# Editing a nanobody against a PepSY domain protein

The target is a PepSY domain-containing protein from Pseudomonadota: MKIRYIAVATAALLFTGAAVAGPQCTDAPQSEWMSQDTMKQNLDDQGYTIKKFKVTSGNCYEIYGMDKGGVKVEIYFNPVNGEVIKEERDD

The starting binder is a 124-residue nanobody: QVKLEESGGGSVQTGGSLRLTCAASGRTSRIKIMGWFRQAPGKEREFVSGINLKSGSTGYADSVKGRFTISRDNAKNTVDLQMNSLKPEDTAIYYCAASLSSSGMTRPILYFYWGQGTQVTVSS

A model of the two together, with the target as the first chain:
């Protein structure tokens, strides 16, 4: 009589995540993005003051500036649809 | 680009009704949310109502709940705002707006397409 023991080895999955330098906004090609001028004009029309505008490595429109009330803001937009991905306020 | 045109504004007595219509034209297939905002003199632009064009889910500012109804006609690319039981406090320029994002219905910053506005005046 042979008794077979099946040892169930529980493998602990070690996930090593890469550090993400900044937000990821889109994988869409730039041909699908709203123009920078459209974004800037809309923010200006809503009373924002844009101090710096840049395209990030995560394919975001990042702005540094002030909102309508003069509060310092840093906002990351998805350039395809204008969604706010990250927002920091100094209030 | 997307173009929004409002219609249906005007003057009415307290307790009256108006129906606003917003027609969207151009590249409308990517619009996720259409909304109504209003701005009275000396006040900030405020959210009134919005609708998710796919799900039909709606949102209302507390000041208009039970009095205003938003509806959509996806075949015509229009959104209507039925305004009943109007009060002098509802006097404002009403703006239609469109968002390509499905989140943040009440935040003006998420709307990148705006109409020119239509005046609604409610007299005592």
């Amino acid at each position: 009589m042979k008794i077979r023991y099946i040892a169930v080895a529980t493998a602990a999955l070690l996930f090593t995540g890469a550090a993400v330098a900044g937000p990821q906004c889109t994988d869409a090609p730039q041909s699908e993005w709203m123009s920078q001028d459209t974004m800037k004009q809309n923010l200006d029309d809503q009373g924002y003051t844009i101090k710096k505008f840049k395209v990030t490595s995560g394919n975001c429109y990042e702005i540094y500036g002030m909102d309508k009330g003069g509060v310092k803001v840093e906002i990351y937009f998805n350039p395809v649809n204008g969604e706010v991905i990250k927002e920091e306020r100094d209030d | 680009q997307v173009k929004l045109e409002e219609s249906g504004g005007g003057s009415v007595q307290t307790g009256g009704s108006l129906r606003l219509t917003c027609a969207a034209s151009g590249r409308t297939s990517r619009i996720k949310i259409m909304g109504w905002f209003r701005q009275a003199p000396g006040k900030e632009r405020e959210f009134v109502s919005g609708i998710n064009l796919k799900s039909g889910s709606t949102g209302y500012a507390d000041s208009v709940k039970g009095r205003f109804t938003i509806s959509r006609d996806n075949a015509k690319n229009t959104v209507d705002l039925q305004m009943n039981s109007l009060k002098p406090e509802d006097t404002a320029i009403y703006y239609c707006a469109a968002s390509l994002s499905s989140s943040g219905m009440t935040r003006p910053i998420l709307y990148f397409y705006w109409g020119q506005g239509t005046q609604v005046t409610v007299s005592s």

The site combines a helical stretch of the target, including M39, N42, L43 and Q46, with nearby Y48 and F77 and a run of residues from V80 to E87. It offers hydrophobic side chains, exposed backbone and the acidic E83 and E87. The nanobody starts out gripping it with CDR3, its third binding loop.

Every structure and outcome here is a computed prediction, and none comes from a lab measurement. Numbering runs sequentially along each chain, without an antibody scheme. Edits are always to the binder, and each mutant is built from and compared with the reference, the best design up to that point.

## F112L and Y113R

What happens to predicted binding if we go with F112L and Y113R?

Result: It gets weaker.

In CDR3, F112 lies against the target's M34, M39, N42, F77 and G82, while its neighbour Y113 only grazes the target's M34. The mutant cannot be placed reliably on the target. Leucine may fill that hydrophobic patch less well than a ring, but the arginine could also be responsible.

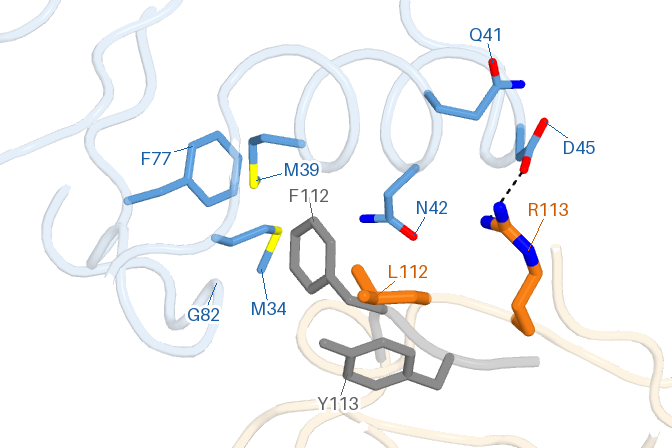
F112L and Y113R near the target's M34, M39, N42 and F77, with old side chains gray, new ones orange and target residues blue. Here and below, any dashes link polar atoms that lie close in one sampled model; the discussion ignores those that don't recur across predictions.

## S101A and Y111W

Should the mutant with S101A and Y111W be expected to bind worse than the reference?

Result: Yes, it is predicted to bind worse.

S101 touches the target's E83, and Y111 hydrogen-bonds through its backbone to the target's N42. Again, no dependable binding arrangement emerges. Tryptophan has the same backbone to offer, so any harm from it might come from bulk, though the two edits are not separated here.

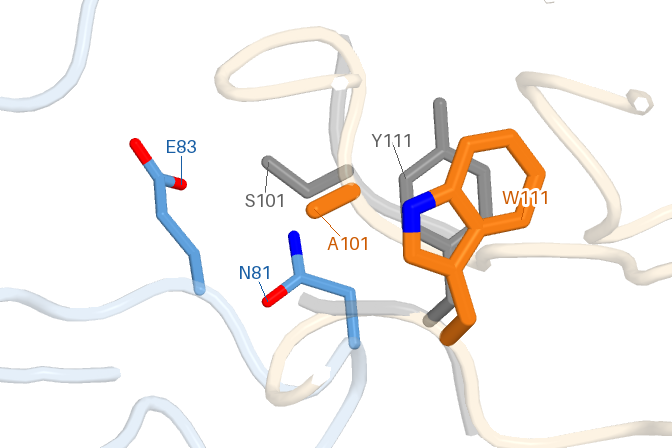
S101A and Y111W, shown with the target's N81 and E83.

## I33V

What is the impact of I33V on modelled binding strength?

Result: It increases, and this mutant becomes the reference.

Neither isoleucine nor valine at this CDR1 position keeps in touch with the target. The differences appear in CDR3, where S103 meets the target's E83 and L110 loses its close fit against E83 and V84. A smaller side chain may let the loops settle differently, but the contacts do not explain the gain.

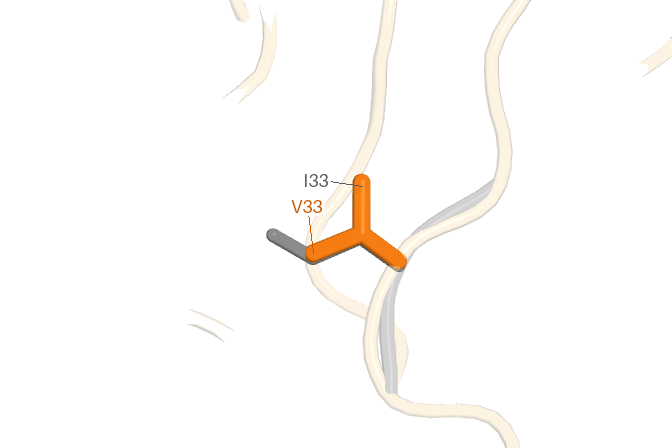
I33V, with no target residue near enough to draw.

## S101A and L110Q

Is the mutant with S101A and L110Q predicted to be a stronger binder than the reference?

Result: Yes, much stronger. Both edits are carried forward.

L110 was only brushing the target's V84. Q110 rests against E83 and V84 and hydrogen-bonds to the V84 backbone, something leucine's side chain cannot do. A101 keeps serine's contact with the target's E83 but lets go of N81.

Nearby, the binder's S103 now hydrogen-bonds to E83, R107 reaches V84, and I109 takes over from Y111 in bonding to N42. Glutamine's new bond is an attractive explanation, but the gain belongs to the pair.

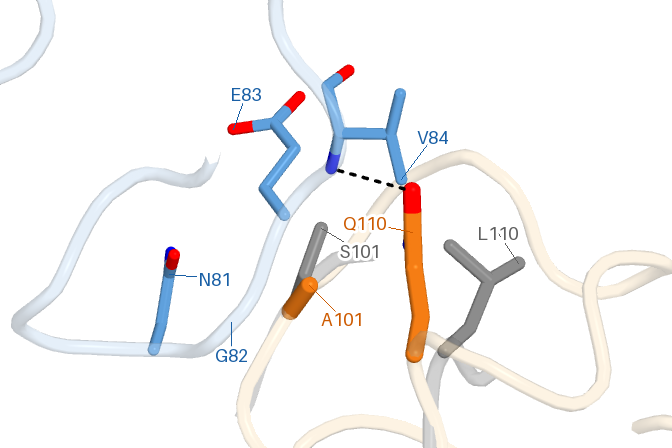
L110Q and S101A beside the target's N81, G82, E83 and V84.

## R30L, S103T and Q110V

How do R30L, S103T and Q110V affect the binder's modelled recognition of the target?

Result: Recognition suffers.

R30, in CDR1, hydrogen-bonds to the backbone of the target's V80, and leucine drops that link. V110 likewise gives up glutamine's bond and only skims the target's G82 and V84. T103 preserves the bond to E83. The binder's R107 also ends up near the target's like-charged R89, and its framework residue E44 leaves the target's K68. The lost hydrogen bonds are plausible causes, though no edit is isolated.

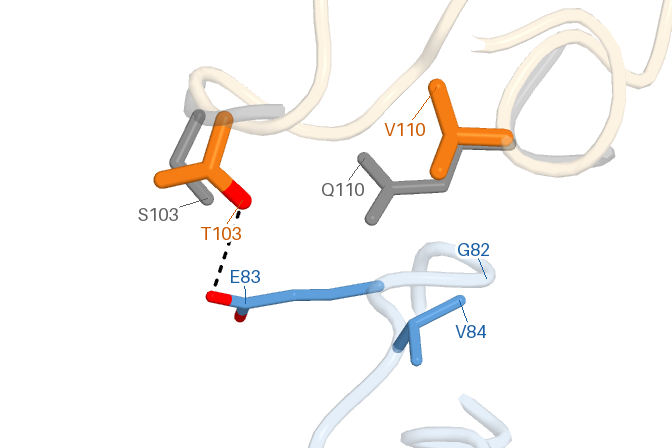
Q110V and S103T next to the target's G82, E83 and V84.

## R30Y

If we choose R30Y, what happens to predicted binding?

Result: It gets much weaker.

Tyrosine makes no lasting contact where arginine reached the backbone of the target's V80, and the binder's F112 slips off the target's T38. Arginine's long, flexible hydrogen-bond donor seems to suit this spot. The mutant containing L30 lost the same bond and fell less far, so that bond may not be the whole story.

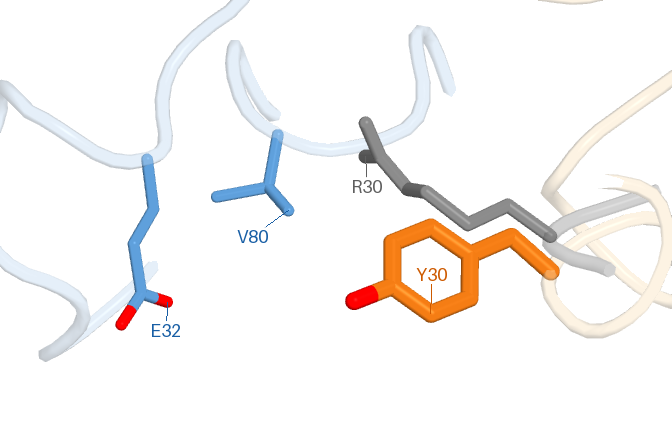
R30Y near the target's E32 and V80.

## I31V, M34I and P108M

Should we expect the mutant with I31V, M34I and P108M to bind worse than the reference?

Result: No, it is predicted to bind better, and all three edits join the reference.

The binder's positions 31 and 34, in CDR1, have no regular target contact before or after. In CDR3, M108 keeps the backbone hydrogen bond that proline made to the target's Q46, and the backbone of Y111 now bonds to Q46 too. Removing proline's ring may free the loop to adjust, although the CDR1 edits could matter as much.

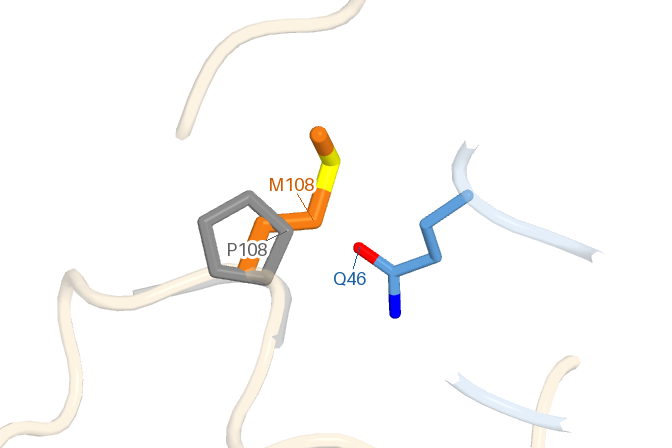
P108M beside the target's Q46.

## A101S

What does A101S do to computed binding strength?

Result: It decreases, so alanine stays.

Both residues touch the target's E83, but serine shifts the rest of CDR3. I109 loses its bond to the target's N42 and its contact with Q46, which pass to Y111 and M108 respectively, and R107 leaves the target's V84. This reversal shows that alanine helps in the current design, perhaps by seating the loop better. It also makes Y111W the likelier culprit in its earlier pairing with S101A.

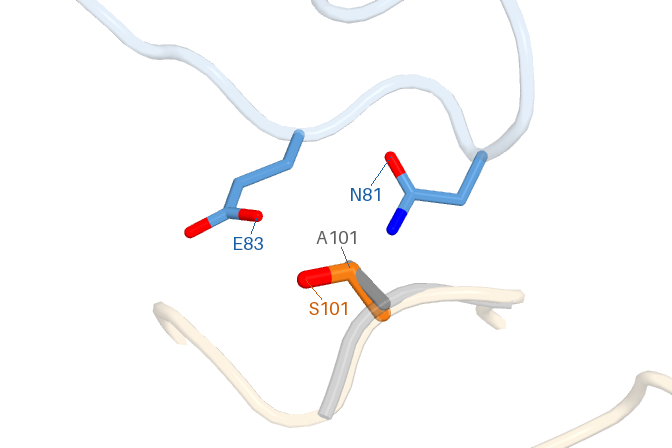
A101S next to the target's N81 and E83.

## K54S and T106D

Do K54S and T106D give a stronger predicted binder than the reference?

Result: No, an equivalent one, and the reference stands.

Position 54 in CDR2 and position 106 in CDR3 have no consistent target contact with either old or new side chains. That is probably why removing a positive charge and adding a negative one matters so little.

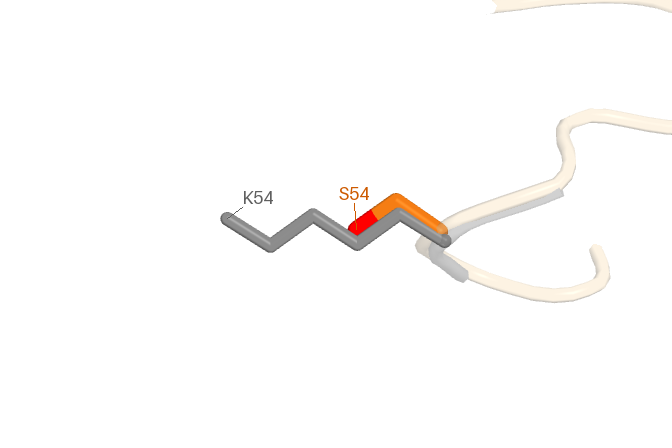
K54S, with no target residue close enough to show.

## L100T, I109F and Y111T

What effect do L100T, I109F and Y111T have on predicted recognition?

Result: Recognition suffers badly.

In the reference, L100 leans on the target's N81, I109 nestles among L43, Q46, Y48 and F77, and Y111's backbone bonds to Q46. The mutant has no trustworthy placement. Phenylalanine may crowd the space isoleucine fills, while the threonines remove hydrophobic bulk, but their shares of the loss are unknown.

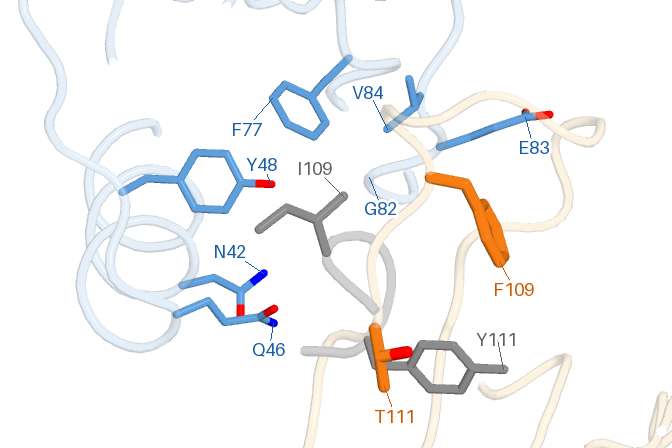
I109F and Y111T overlaid on the reference's pose, near the target's N42, Q46, Y48 and F77.

## T106D

What happens to modelled binding with T106D alone?

Result: It is roughly unchanged, and the edit is not kept.

Like threonine, aspartate finds no regular partner on the target. With the earlier pair, this suggests that neither T106D nor K54S was masking a large effect of the other.

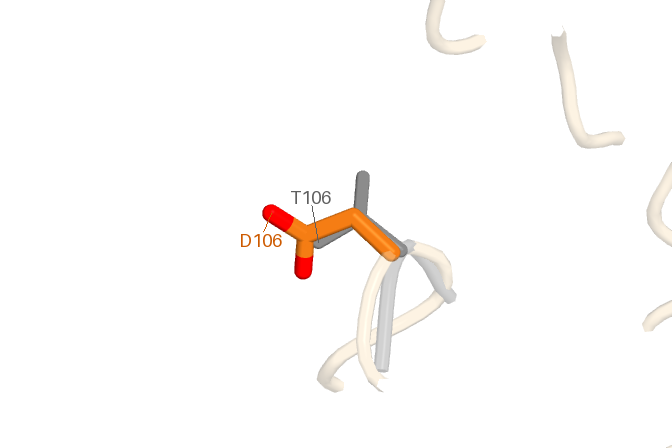
T106D, with no target residue within drawing range.

## Q110D

Is the Q110D mutant expected to bind worse than the reference?

Result: Yes, far worse in the prediction.

Glutamine sits against the target's E83 and V84 and bonds to the V84 backbone. With aspartate, the binder no longer settles convincingly. Aspartate is shorter, lacks the amide's hydrogen-bond donor and would bring a negative charge close to E83, any of which could hurt.

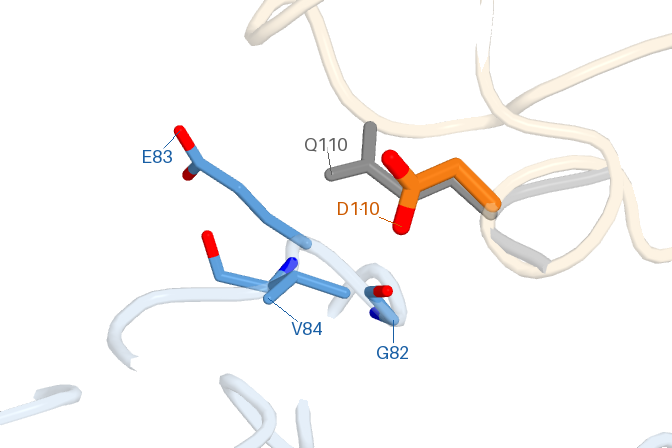
Q110D overlaid on the reference's pose, beside the target's G82, E83 and V84.

## I109S, Q110M and F112I

What is the impact of I109S, Q110M and F112I on predicted binding strength?

Result: It drops sharply.

The mutant's position on the target is uncertain, so the old contacts are our only guide. Serine would leave a gap by the target's L43, Y48 and F77. Methionine cannot reproduce glutamine's bond to V84, and isoleucine lacks the ring that spans the target's M34, T38 and M39. Any or all of these could contribute.

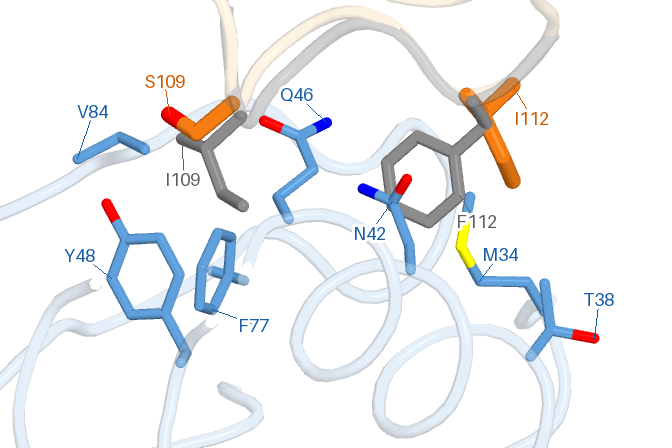
F112I and I109S overlaid on the reference's pose, near the target's M34, N42, Y48 and F77.

## R107L

Is R107L modelled as a stronger binder than the reference?

Result: No, it is about equal, and arginine stays.

R107 forms a salt bridge with the target's E87 and lies against V84. Leucine loses the bridge and just brushes V84. The bridge therefore appears dispensable, perhaps because water competes well for these charges.

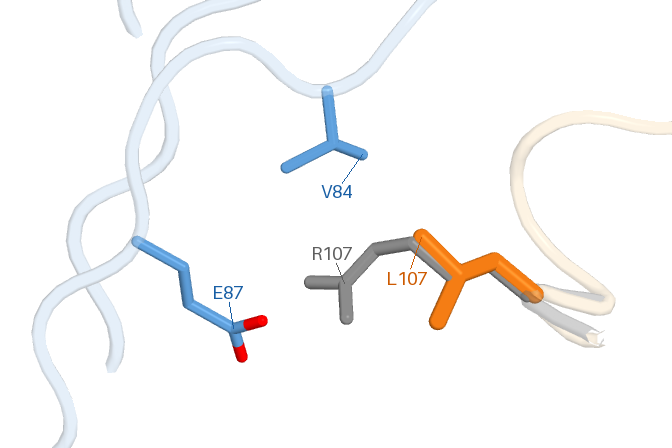
R107L near the target's V84 and E87.

## A101L and S103Y

How does predicted recognition respond to A101L and S103Y?

Result: It deteriorates greatly.

Locally, contact grows. L101 touches the target's N81 as well as E83, and Y103 lies against E83 while keeping the hydrogen bond. But the binder's I109 loses its hold on the target's N42 and Q46, and R107 leaves V84, much as with A101S. The added bulk may push CDR3 out of its preferred seat.

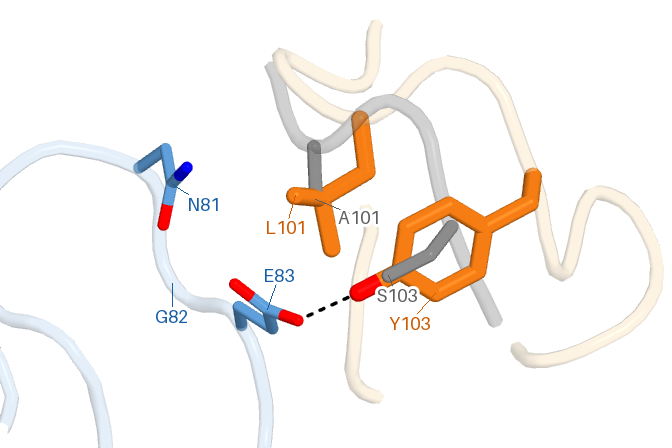
A101L and S103Y beside the target's N81, G82 and E83.

## L100Q, Q110I and F112I

Where does predicted binding go with L100Q, Q110I and F112I?

Result: It becomes far weaker.

Q100 keeps leucine's contact with the target's N81 and adds a bond to the V80 backbone. However, I110 loses the bond to V84 and only skims the surface. I112 still reaches the target's M34 and N42 but misses T38, M39 and G82. These losses plausibly outweigh the new bond, though Q100 is not tested alone.

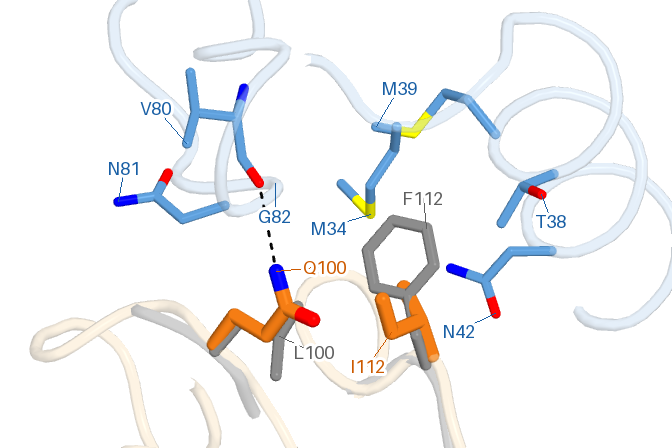
F112I and L100Q near the target's M34, T38, M39, N42, V80 and N81.

## L100G

Should L100G be expected to bind worse than the reference?

Result: Yes, it is predicted to bind much worse.

Glycine swaps leucine's side-chain contact with the target's N81 for a backbone hydrogen bond. The interface rearranges: Q110 gains a bond to the target's G82, but R30 loses V80 and I109 yields its N42 bond to Y111. Leucine may brace the loops in a way that flexible glycine cannot.

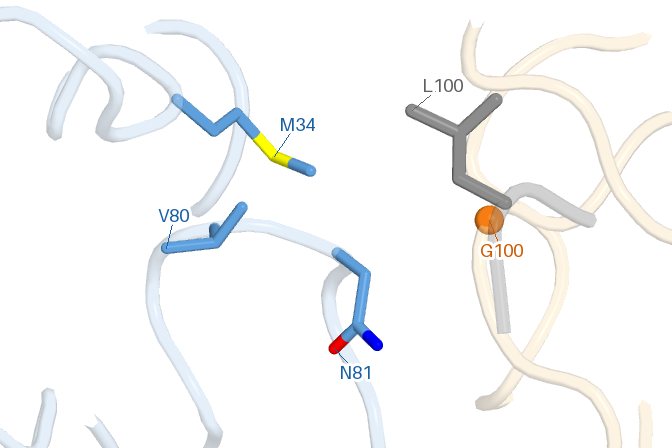
L100G near the target's M34, V80 and N81.

## What this target wants from a binder

The best design carries I31V, I33V, M34I, S101A, P108M and L110Q. It is predicted to bind far better than the start, with a confidently modelled interface.

Its sequence is: QVKLEESGGGSVQTGGSLRLTCAASGRTSRVKVIGWFRQAPGKEREFVSGINLKSGSTGYADSVKGRFTISRDNAKNTVDLQMNSLKPEDTAIYYCAASLASSGMTRMIQYFYWGQGTQVTVSS

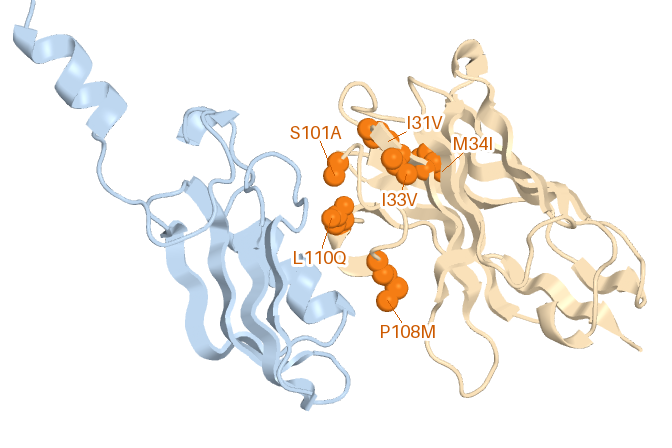
The final complex, with the target pale blue, the binder pale orange and side chains that differ from the start as orange spheres.

The predictions favor a CDR3 that pairs hydrophobic contact with hydrogen bonds involving backbone. The binder's I109 supplies a branched side chain against the target's L43, Y48 and F77, and F112 supplies a ring against M34, T38 and M39. Every mutant that replaces either fares worse, though always alongside other edits. Backbone at binder positions 108, 109 and 111 bonds to the target's N42 and Q46.

Along the target's V80 to V84 loop, the predictions favor arginine at binder position 30 and neutral glutamine at 110, both bonding to backbone. They also favor leucine at 100 and alanine at 101, with a small hydroxyl side chain at 103 meeting E83. Valine at 33 helps, apparently indirectly, while positions 54, 106 and 107 tolerate the changes tried.

The edits to avoid are aspartate at 110, glycine at 100, tyrosine at 30, serine at 101, and bulky side chains at 101 and 103 together. An added contact is not enough on its own: several mutants gain one, lose others elsewhere and are predicted to bind worse.